# Designing a minibinder for an Actinomyces DUF6782 protein

The surface this binder covers is an exposed helix near the target's N-terminus, with a short strand on one side and a largely nonpolar patch from later in the chain on the other. The target is a DUF6782 domain-containing protein from Actinomyces, possibly just one domain of it. Our 74-residue minibinder lays its N-terminal loop along the strand and rests its three helices against the neighboring surface.

Target sequence: MIDPVDRRESALLAVAHSYGVTVHRADLLPGERGRFEASQSRILISRGLTVGQEVATLAHEVVHARRGDDGHQEAAVERFVDEEAARLIITAAAYRDAEQVEGPDLWGIARHLDVTPGLVLAWQRAARRLPAILAS

Starting binder: SRSRDNLNAFDSPTEQRIAALVDRIAALKREGTPEAKREIIAALKELAAVFAEEPGSTPEENELAVAIVLLPDF

Modelled complex:
């Protein structure tokens, strides 16, 4: 049985391709969802992710690829990349609609948007840091 | 043979159309002329139409997918 391809995933895969970056499913370390390997121009995505996890992870690795990040990054950089990935995937309008329906329920909002709670939190952090972009 | 694990091999005609459109948009972004910007708009409309051909899509999902293609330059 072939799983349907999510439109967000299709777009992110095509963007990676435009950077000259190939994307592969692989067995990664326990707890590791994805990795961008700059020297090999490739993104690795862990097997066994939900659709929401895969989309969120792919967005994160595409941001690393856009930035040209090589190797391990400090936590502040990883948080920034998460925030940028959230901005790619979650529009202010979609967030507002999800929050209106679900209330201040992190899991409910993530389920409604079909992403991860971590990506929703990253979006919320970005909204607090850059309100002119997200609020207006 | 095609690798099952290669997510952007673009083996189907639809995937090939998407890849070609995104490559064209990327090239036009590098040009940066007013004419290139008009061609980007036309290519994005074509990309939206390709996304809309796939079953199960909503206009909102297709608009987001097009926006993802456009936004990587931020």
């Amino acid at each position: 049985m072939i799983d349907p391809v999510d439109r967000r995933e299709s777009a992110l895969l095509a963007v990676a391709h435009s950077y000259g970056v190939t994307v592969h499913r692989a067995d990664l370390l326990p707890g590791e969802r994805g990795r961008f390997e700059a020297s090999q121009s490739r993104i690795l995505i862990s097997r066994g992710l939900t659709v929401g996890q895969e989309v969120a992870t792919l967005a994160h690795e595409v941001v690393h690829a856009r930035r040209g990040d090589d190797g391990h990054q400090e936590a502040a950089v990883e948080r920034f990349v998460d925030e940028e990935a959230a901005r790619l995937i979650i529009t202010a309008a979609a967030y507002r609609d999800a929050e209106q329906v679900e209330g201040p329920d992190l899991w409910g909002i993530a389920r409604h948007l079909d992403v991860t709670p971590g990506l929703v939190l990253a979006w919320q952090r970005a909204a607090r840091r850059l309100p002119a972009i997200l609020a207006s | 043979s095609r690798s099952r694990d290669n997510l952007n091999a673009f083996d189907s005609p639809t995937e090939q159309r998407i890849a070609a459109l995104v490559d064209r948009i990327a090239a036009l972004k590098r040009e940066g002329t007013p004419e290139a910007k008009r061609e980007i708009i036309a290519a994005l409309k074509e990309l939206a139409a390709v996304f809309a051909e796939e079953p199960g899509s909503t206009p909102e999902e297709n608009e987001l997918a097009v926006a993802i293609v456009l936004l990587p330059d931020f």

Every structure here is a computational prediction, and every outcome comes from scoring the modelled interface, with nothing measured. Each mutant is built on and compared with the template, the best design so far. All substitutions are in the binder.

## 1. D5N

D5N is inferior by the score, so the template stays. The loop aspartate pairs its backbone with the target's R25 and forms a salt bridge with its R47. Asparagine keeps the backbone pairing but offers R47 only a hydrogen bond, which suggests that the negative charge is useful here.

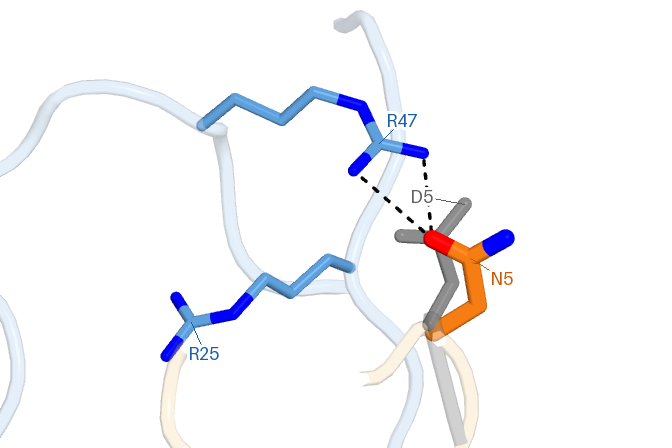
D5N beside target R25 and R47, with the old side chain gray, the new one orange and target residues blue. These views use one predicted model apiece and draw its polar contacts as dashes; the text follows the consensus of the predictions, so the two can differ.

## 2. I68E

I68E is far inferior and is dropped. From helix 3, the isoleucine nestles among the target's R8, A11, L12 and I89. The mutant cannot be placed confidently on the target, plausibly because burying a carboxylate in this mostly nonpolar site is costly.

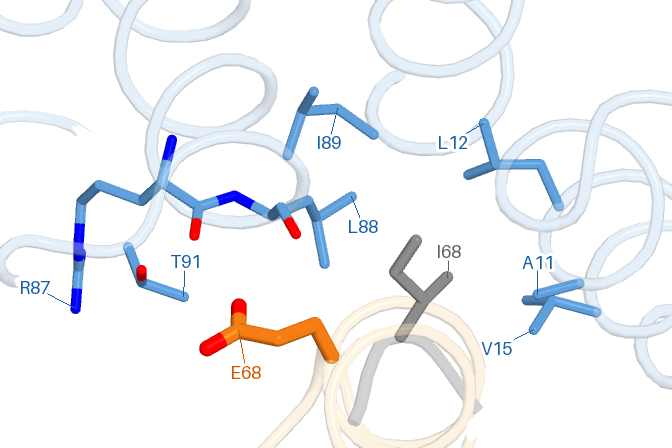
I68E, laid onto the earlier design's pose, near target A11, L12, L88 and I89.

## 3. A67R

By the score, A67R is superior and becomes the template. This helix 3 alanine has no consistent target contact, whereas arginine reaches the target's T91. The longer side chain probably helps by extending the interface. Binder V22 also picks up target V15.

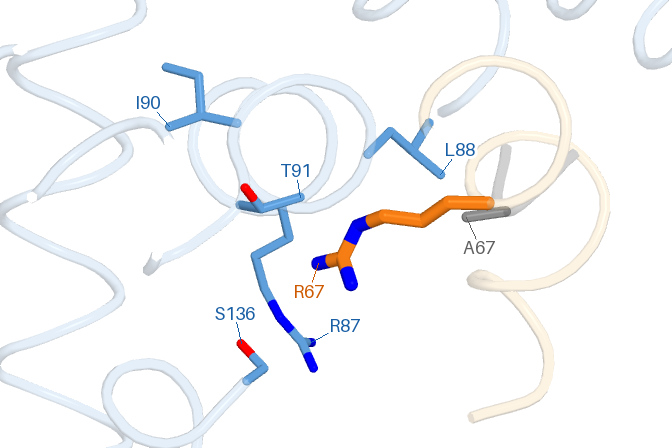
A67R with target R87, L88, I90 and T91.

## 4. E54M/P72L

The pair E54M/P72L is superior, and both substitutions carry forward. In the loop after helix 2, methionine keeps glutamate's contacts with target R7 and adds V5. In helix 3, leucine gives up proline's backbone hydrogen bond to target R66, still lies against R66 and L88, and reaches V15 and V62. Added nonpolar contact is a likely explanation, though neither substitution is tested alone.

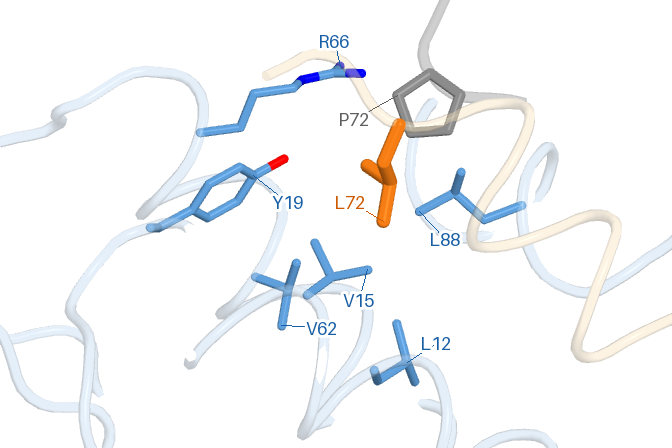
P72L among target V15, V62, R66 and L88.

## 5. F10Y/A65F

F10Y/A65F proves far inferior and is discarded. The loop tyrosine stays against target H17 and adds a hydrogen bond to the L13 backbone. In helix 3, phenylalanine touches only target R7, as alanine does, while binder M54 loses its V5 contact and its hydrogen bond to R7. The ring may crowd this corner, but either substitution could be responsible.

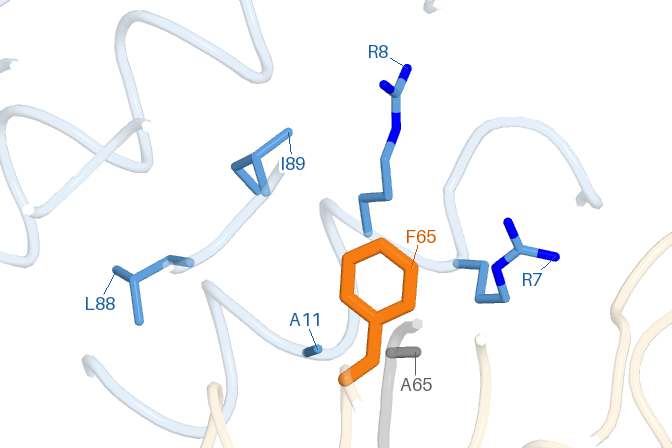
A65F near target R7, R8 and A11.

## 6. E15F

E15F scores level with the template and is not kept. The helix 1 glutamate makes no lasting contact, and phenylalanine settles against the target's L13 and A14. Why this extra packing brings no gain is unclear.

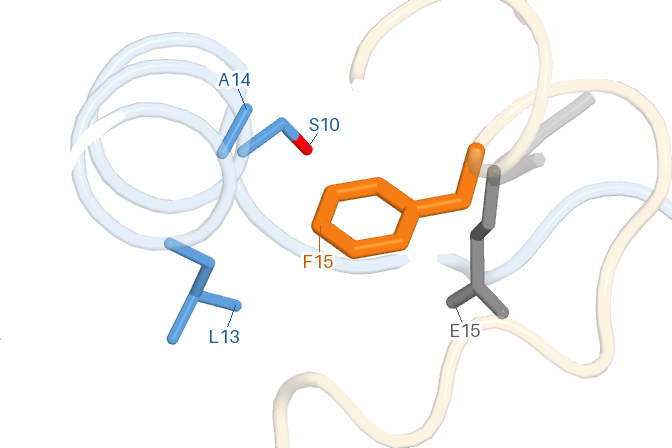
E15F beside target S10, L13 and A14.

## 7. L7D

With L7D, the score is far inferior and the template stands. The loop leucine lies across the target's L13, V23 and R25. Aspartate keeps the backbone pairing with V23 and forms a salt bridge with R25, but leaves L13. Nearby, binder D5 loses its bonds to target R25 and R47. One new ion pair apparently cannot replace a hydrophobic anchor for the loop.

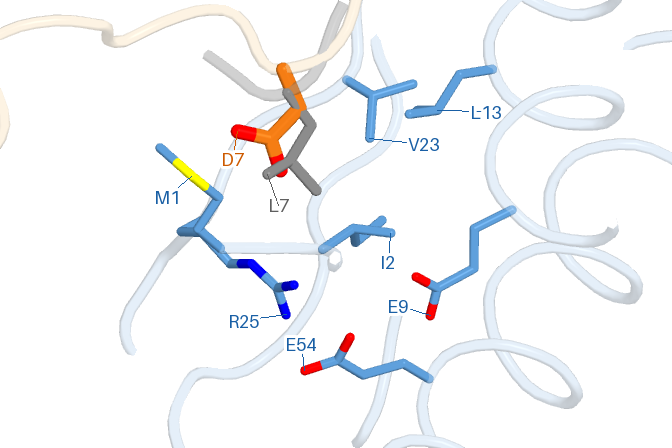
L7D with target L13, V23 and R25.

## 8. S3R/N6L/D73L

S3R/N6L/D73L is superior by the score and takes over as the template. In the N-terminal loop, serine only brushes the target and arginine finds no regular partner. Position 6 goes from grazing target V23 and H24 to packing against T22. At the end of helix 3, leucine trades aspartate's backbone hydrogen bond with target Y19 for light contact with V15, S18 and Y19. Binder D23 also bonds to target H17, and V69 reaches V15. The gain cannot be assigned to any one substitution.

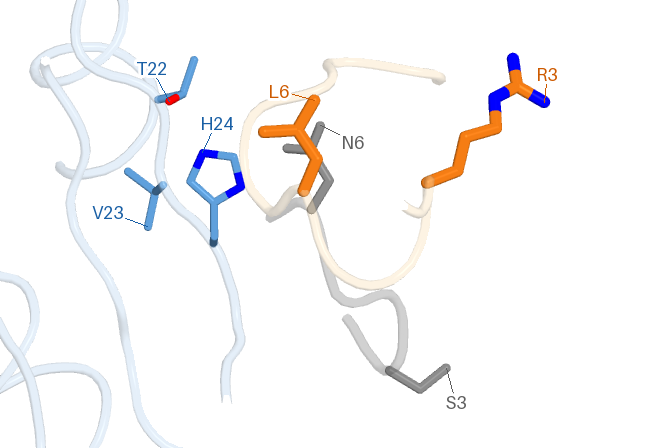
S3R and N6L, with the old binder laid onto the new pose, near target T22, V23 and H24.

## 9. L6F/F51W/L72A

L6F/F51W/L72A roughly ties with the template, which stays. Phenylalanine at 6 adds target H24 to its T22 contact. Tryptophan in helix 2 keeps target R7 and A11 and hydrogen-bonds to S10. Alanine at 72 retains target V15 but cannot reach V62 or L88. Gains and losses may cancel, or each may matter little.

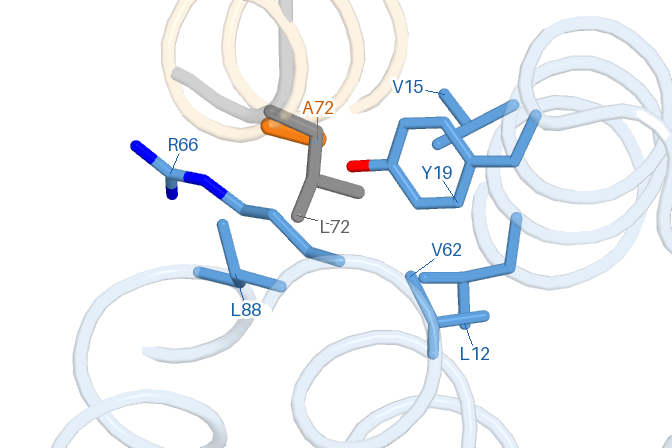
L72A among target V15, Y19, V62 and L88.

## 10. R3S/L6F/M54E

The score is essentially unchanged for R3S/L6F/M54E, and it is set aside. Serine merely skims target R25, and phenylalanine again adds H24. Glutamate keeps target R7 but loses V5, and binder P55 loses its backbone bond to R7. Unless L6F is compensating, R3 and M54 seem to contribute little.

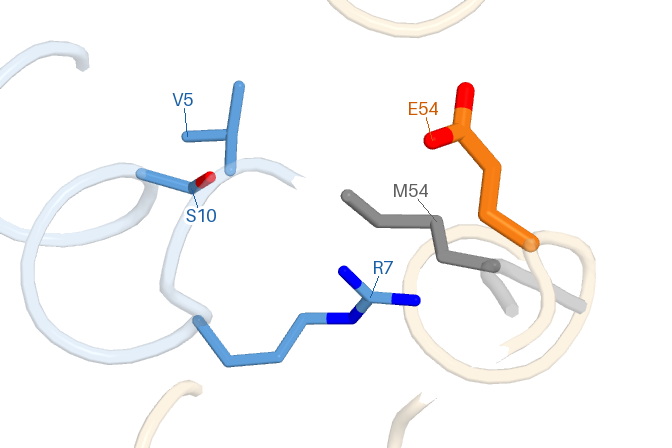
M54E beside target V5, R7 and S10.

## 11. L6R/P55E/V69F

L6R/P55E/V69F comes out far inferior and goes no further. Arginine adds target H24 alongside T22, and glutamate preserves the loop's backbone bond to R7. In helix 3, phenylalanine adds target A14 to valine's A11 and V15. However, binder V22 loses target V15, F51 loses its bond to R7, and M54 loses V5. The larger ring may displace its neighbors, although it is not tested alone.

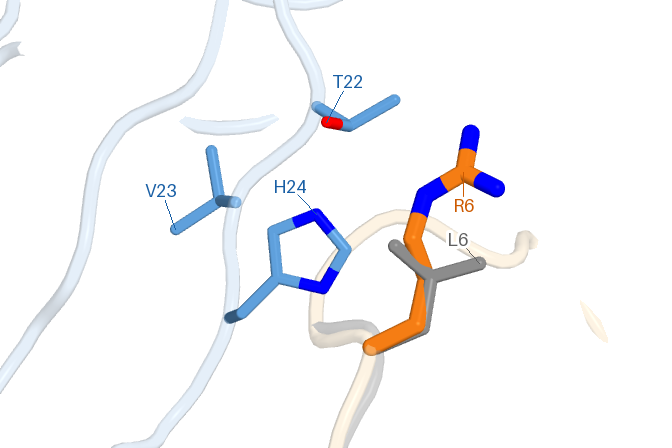
L6R along target T22, V23 and H24.

## 12. V22T/F51V/L72F

By the score, V22T/F51V/L72F is far inferior, leaving the template in place. Threonine in helix 1 exchanges target V15 for a hydrogen bond to H17. Valine at 51 loses the ring's packing against target R7 and A11. Phenylalanine at 72 spreads onto target L12, Y19, V63 and R66, while binder L64 and V69 lose I89 and V15 respectively. Lost packing or crowding could explain the drop.

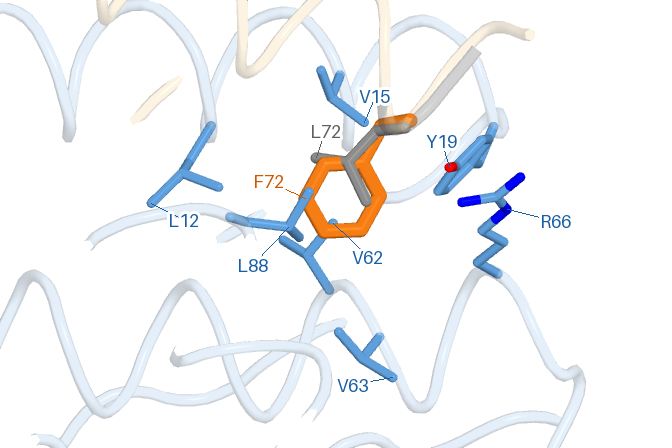
L72F among target L12, V15, Y19, V62, V63, R66 and L88.

## 13. F10L/E61G/A65D

F10L/E61G/A65D is far inferior and is not adopted. Leucine keeps target H17 but loses A14. In helix 3, glycine grazes target R7 much as glutamate does, and aspartate forms a salt bridge with it. Meanwhile, binder D5 loses its bonds to target R25 and R47, and L7 leaves L13. A loosened N-terminal loop may be the cost, and glycine could also destabilize the helix.

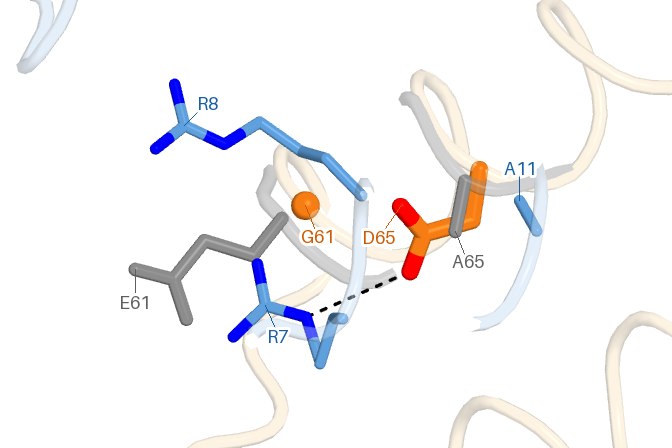
A65D and E61G near target R7, R8 and A11.

## 14. D5E/L7I/L72V

The conservative set D5E/L7I/L72V is inferior, so the template holds. Glutamate preserves the bonds to target R25 and R47, and isoleucine keeps leucine's contacts while adding H24. Valine loses target V62 but gains Y19 packing and a backbone bond to R66. Binder L64 slips off target I89. These modest shifts do not single out a cause.

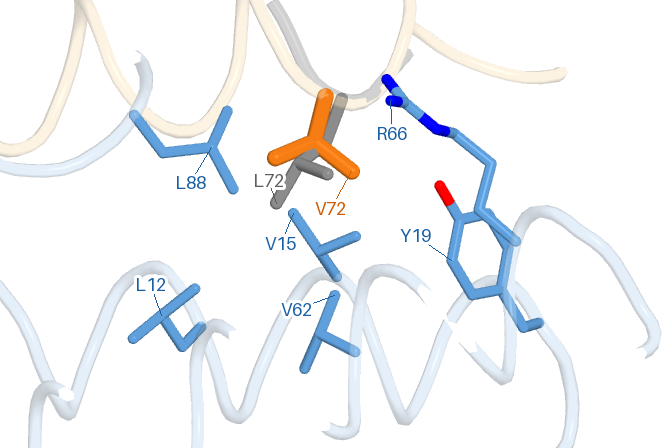
L72V with target V15, Y19, V62, R66 and L88.

## 15. N62D

N62D makes no real difference to the score and is left out. The helix 3 asparagine hardly meets target R7, while aspartate forms a salt bridge with it. Surface ion pairs compete with water, which may explain the lack of benefit.

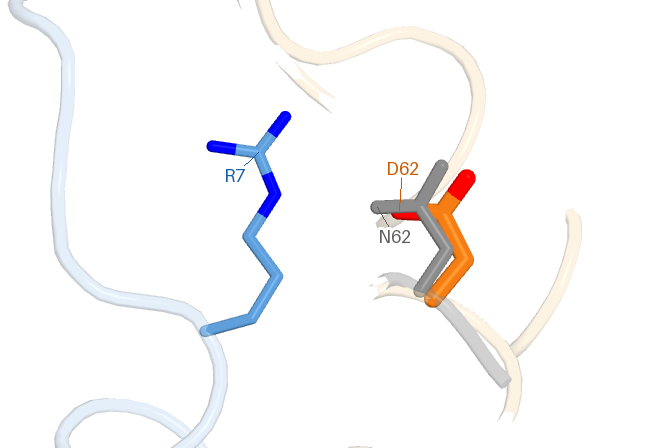
N62D beside target R7.

## 16. D23S/L64N

D23S/L64N is on a par with the template and is not carried forward. In helix 1, serine loses aspartate's hydrogen bond to target H17. In helix 3, asparagine replaces leucine's packing against target R8 and I89 with a hydrogen bond to the I89 backbone. Binder I68 also loses I89.

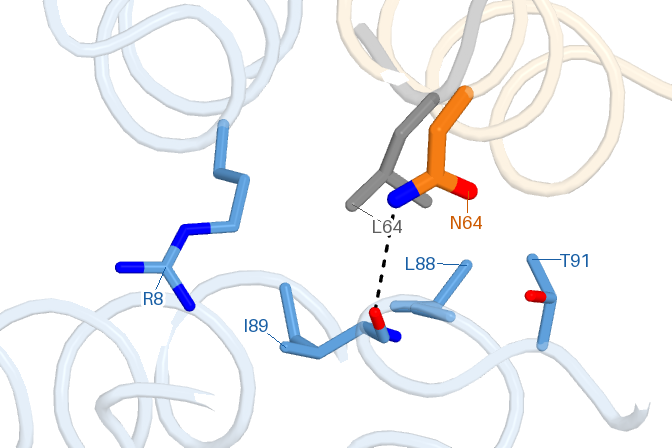
L64N near target R8, L88, I89 and T91.

## 17. L64N

Alone, L64N also scores about even, and the template remains. Asparagine again bonds to the backbone of target I89, while the packing of binder positions 64 and 68 on that residue disappears. Position 64 seems to accept either chemistry. Comparison with the previous mutant suggests that binder D23's hydrogen bond is dispensable too.

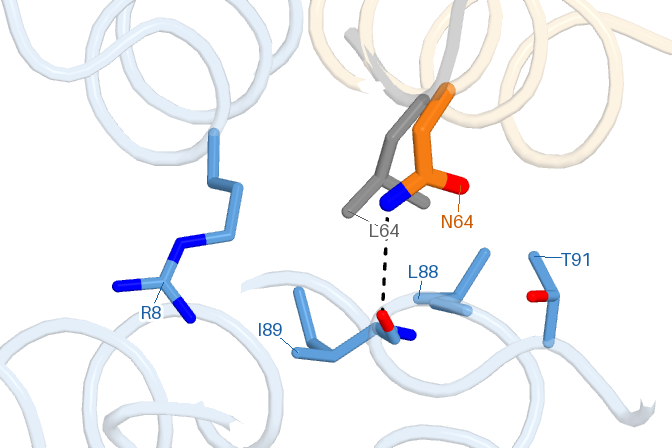
L64N alone, with target R8, L88, I89 and T91.

## What this target wants

The best design is mutant 8, which carries S3R/N6L/E54M/A67R/P72L/D73L. It is far superior to the start by the score, and its interface is predicted with confidence.

Final binder: SRRRDLLNAFDSPTEQRIAALVDRIAALKREGTPEAKREIIAALKELAAVFAEMPGSTPEENELAVRIVLLLLF

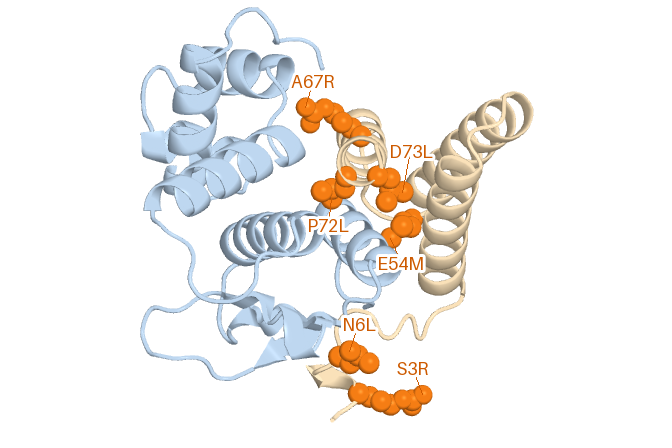
The final complex, with the target pale blue, the binder pale orange and the side chains changed from the start as orange spheres.

The predictions favor two hydrophobic anchors on the binder: L7 against target L13, V23 and R25, and I68 against target R8, A11, L12 and I89. An acidic residue at either position is heavily penalized. Along the target's strand, they favor backbone pairing through binder positions 5 and 7, with aspartate at 5 facing target R47.

In helix 3, they favor arginine at 67, which in the final model touches target T91 and hydrogen-bonds to the backbones of R87 and L88. Leucines at 6, 72 and 73 belong to the best design, but their individual contributions are unresolved. Keeping binder F10, V22, A65 and V69, with an aromatic at 51, is the cautious choice, since departures score poorly but only ever appear in combination. Binder positions 15, 23, 62 and 64 look more forgiving.

Above all, the predictions argue against giving up an anchor's nonpolar packing for a charge. Neither a new salt bridge nor a wider spread of contacts is enough on its own to expect tighter binding.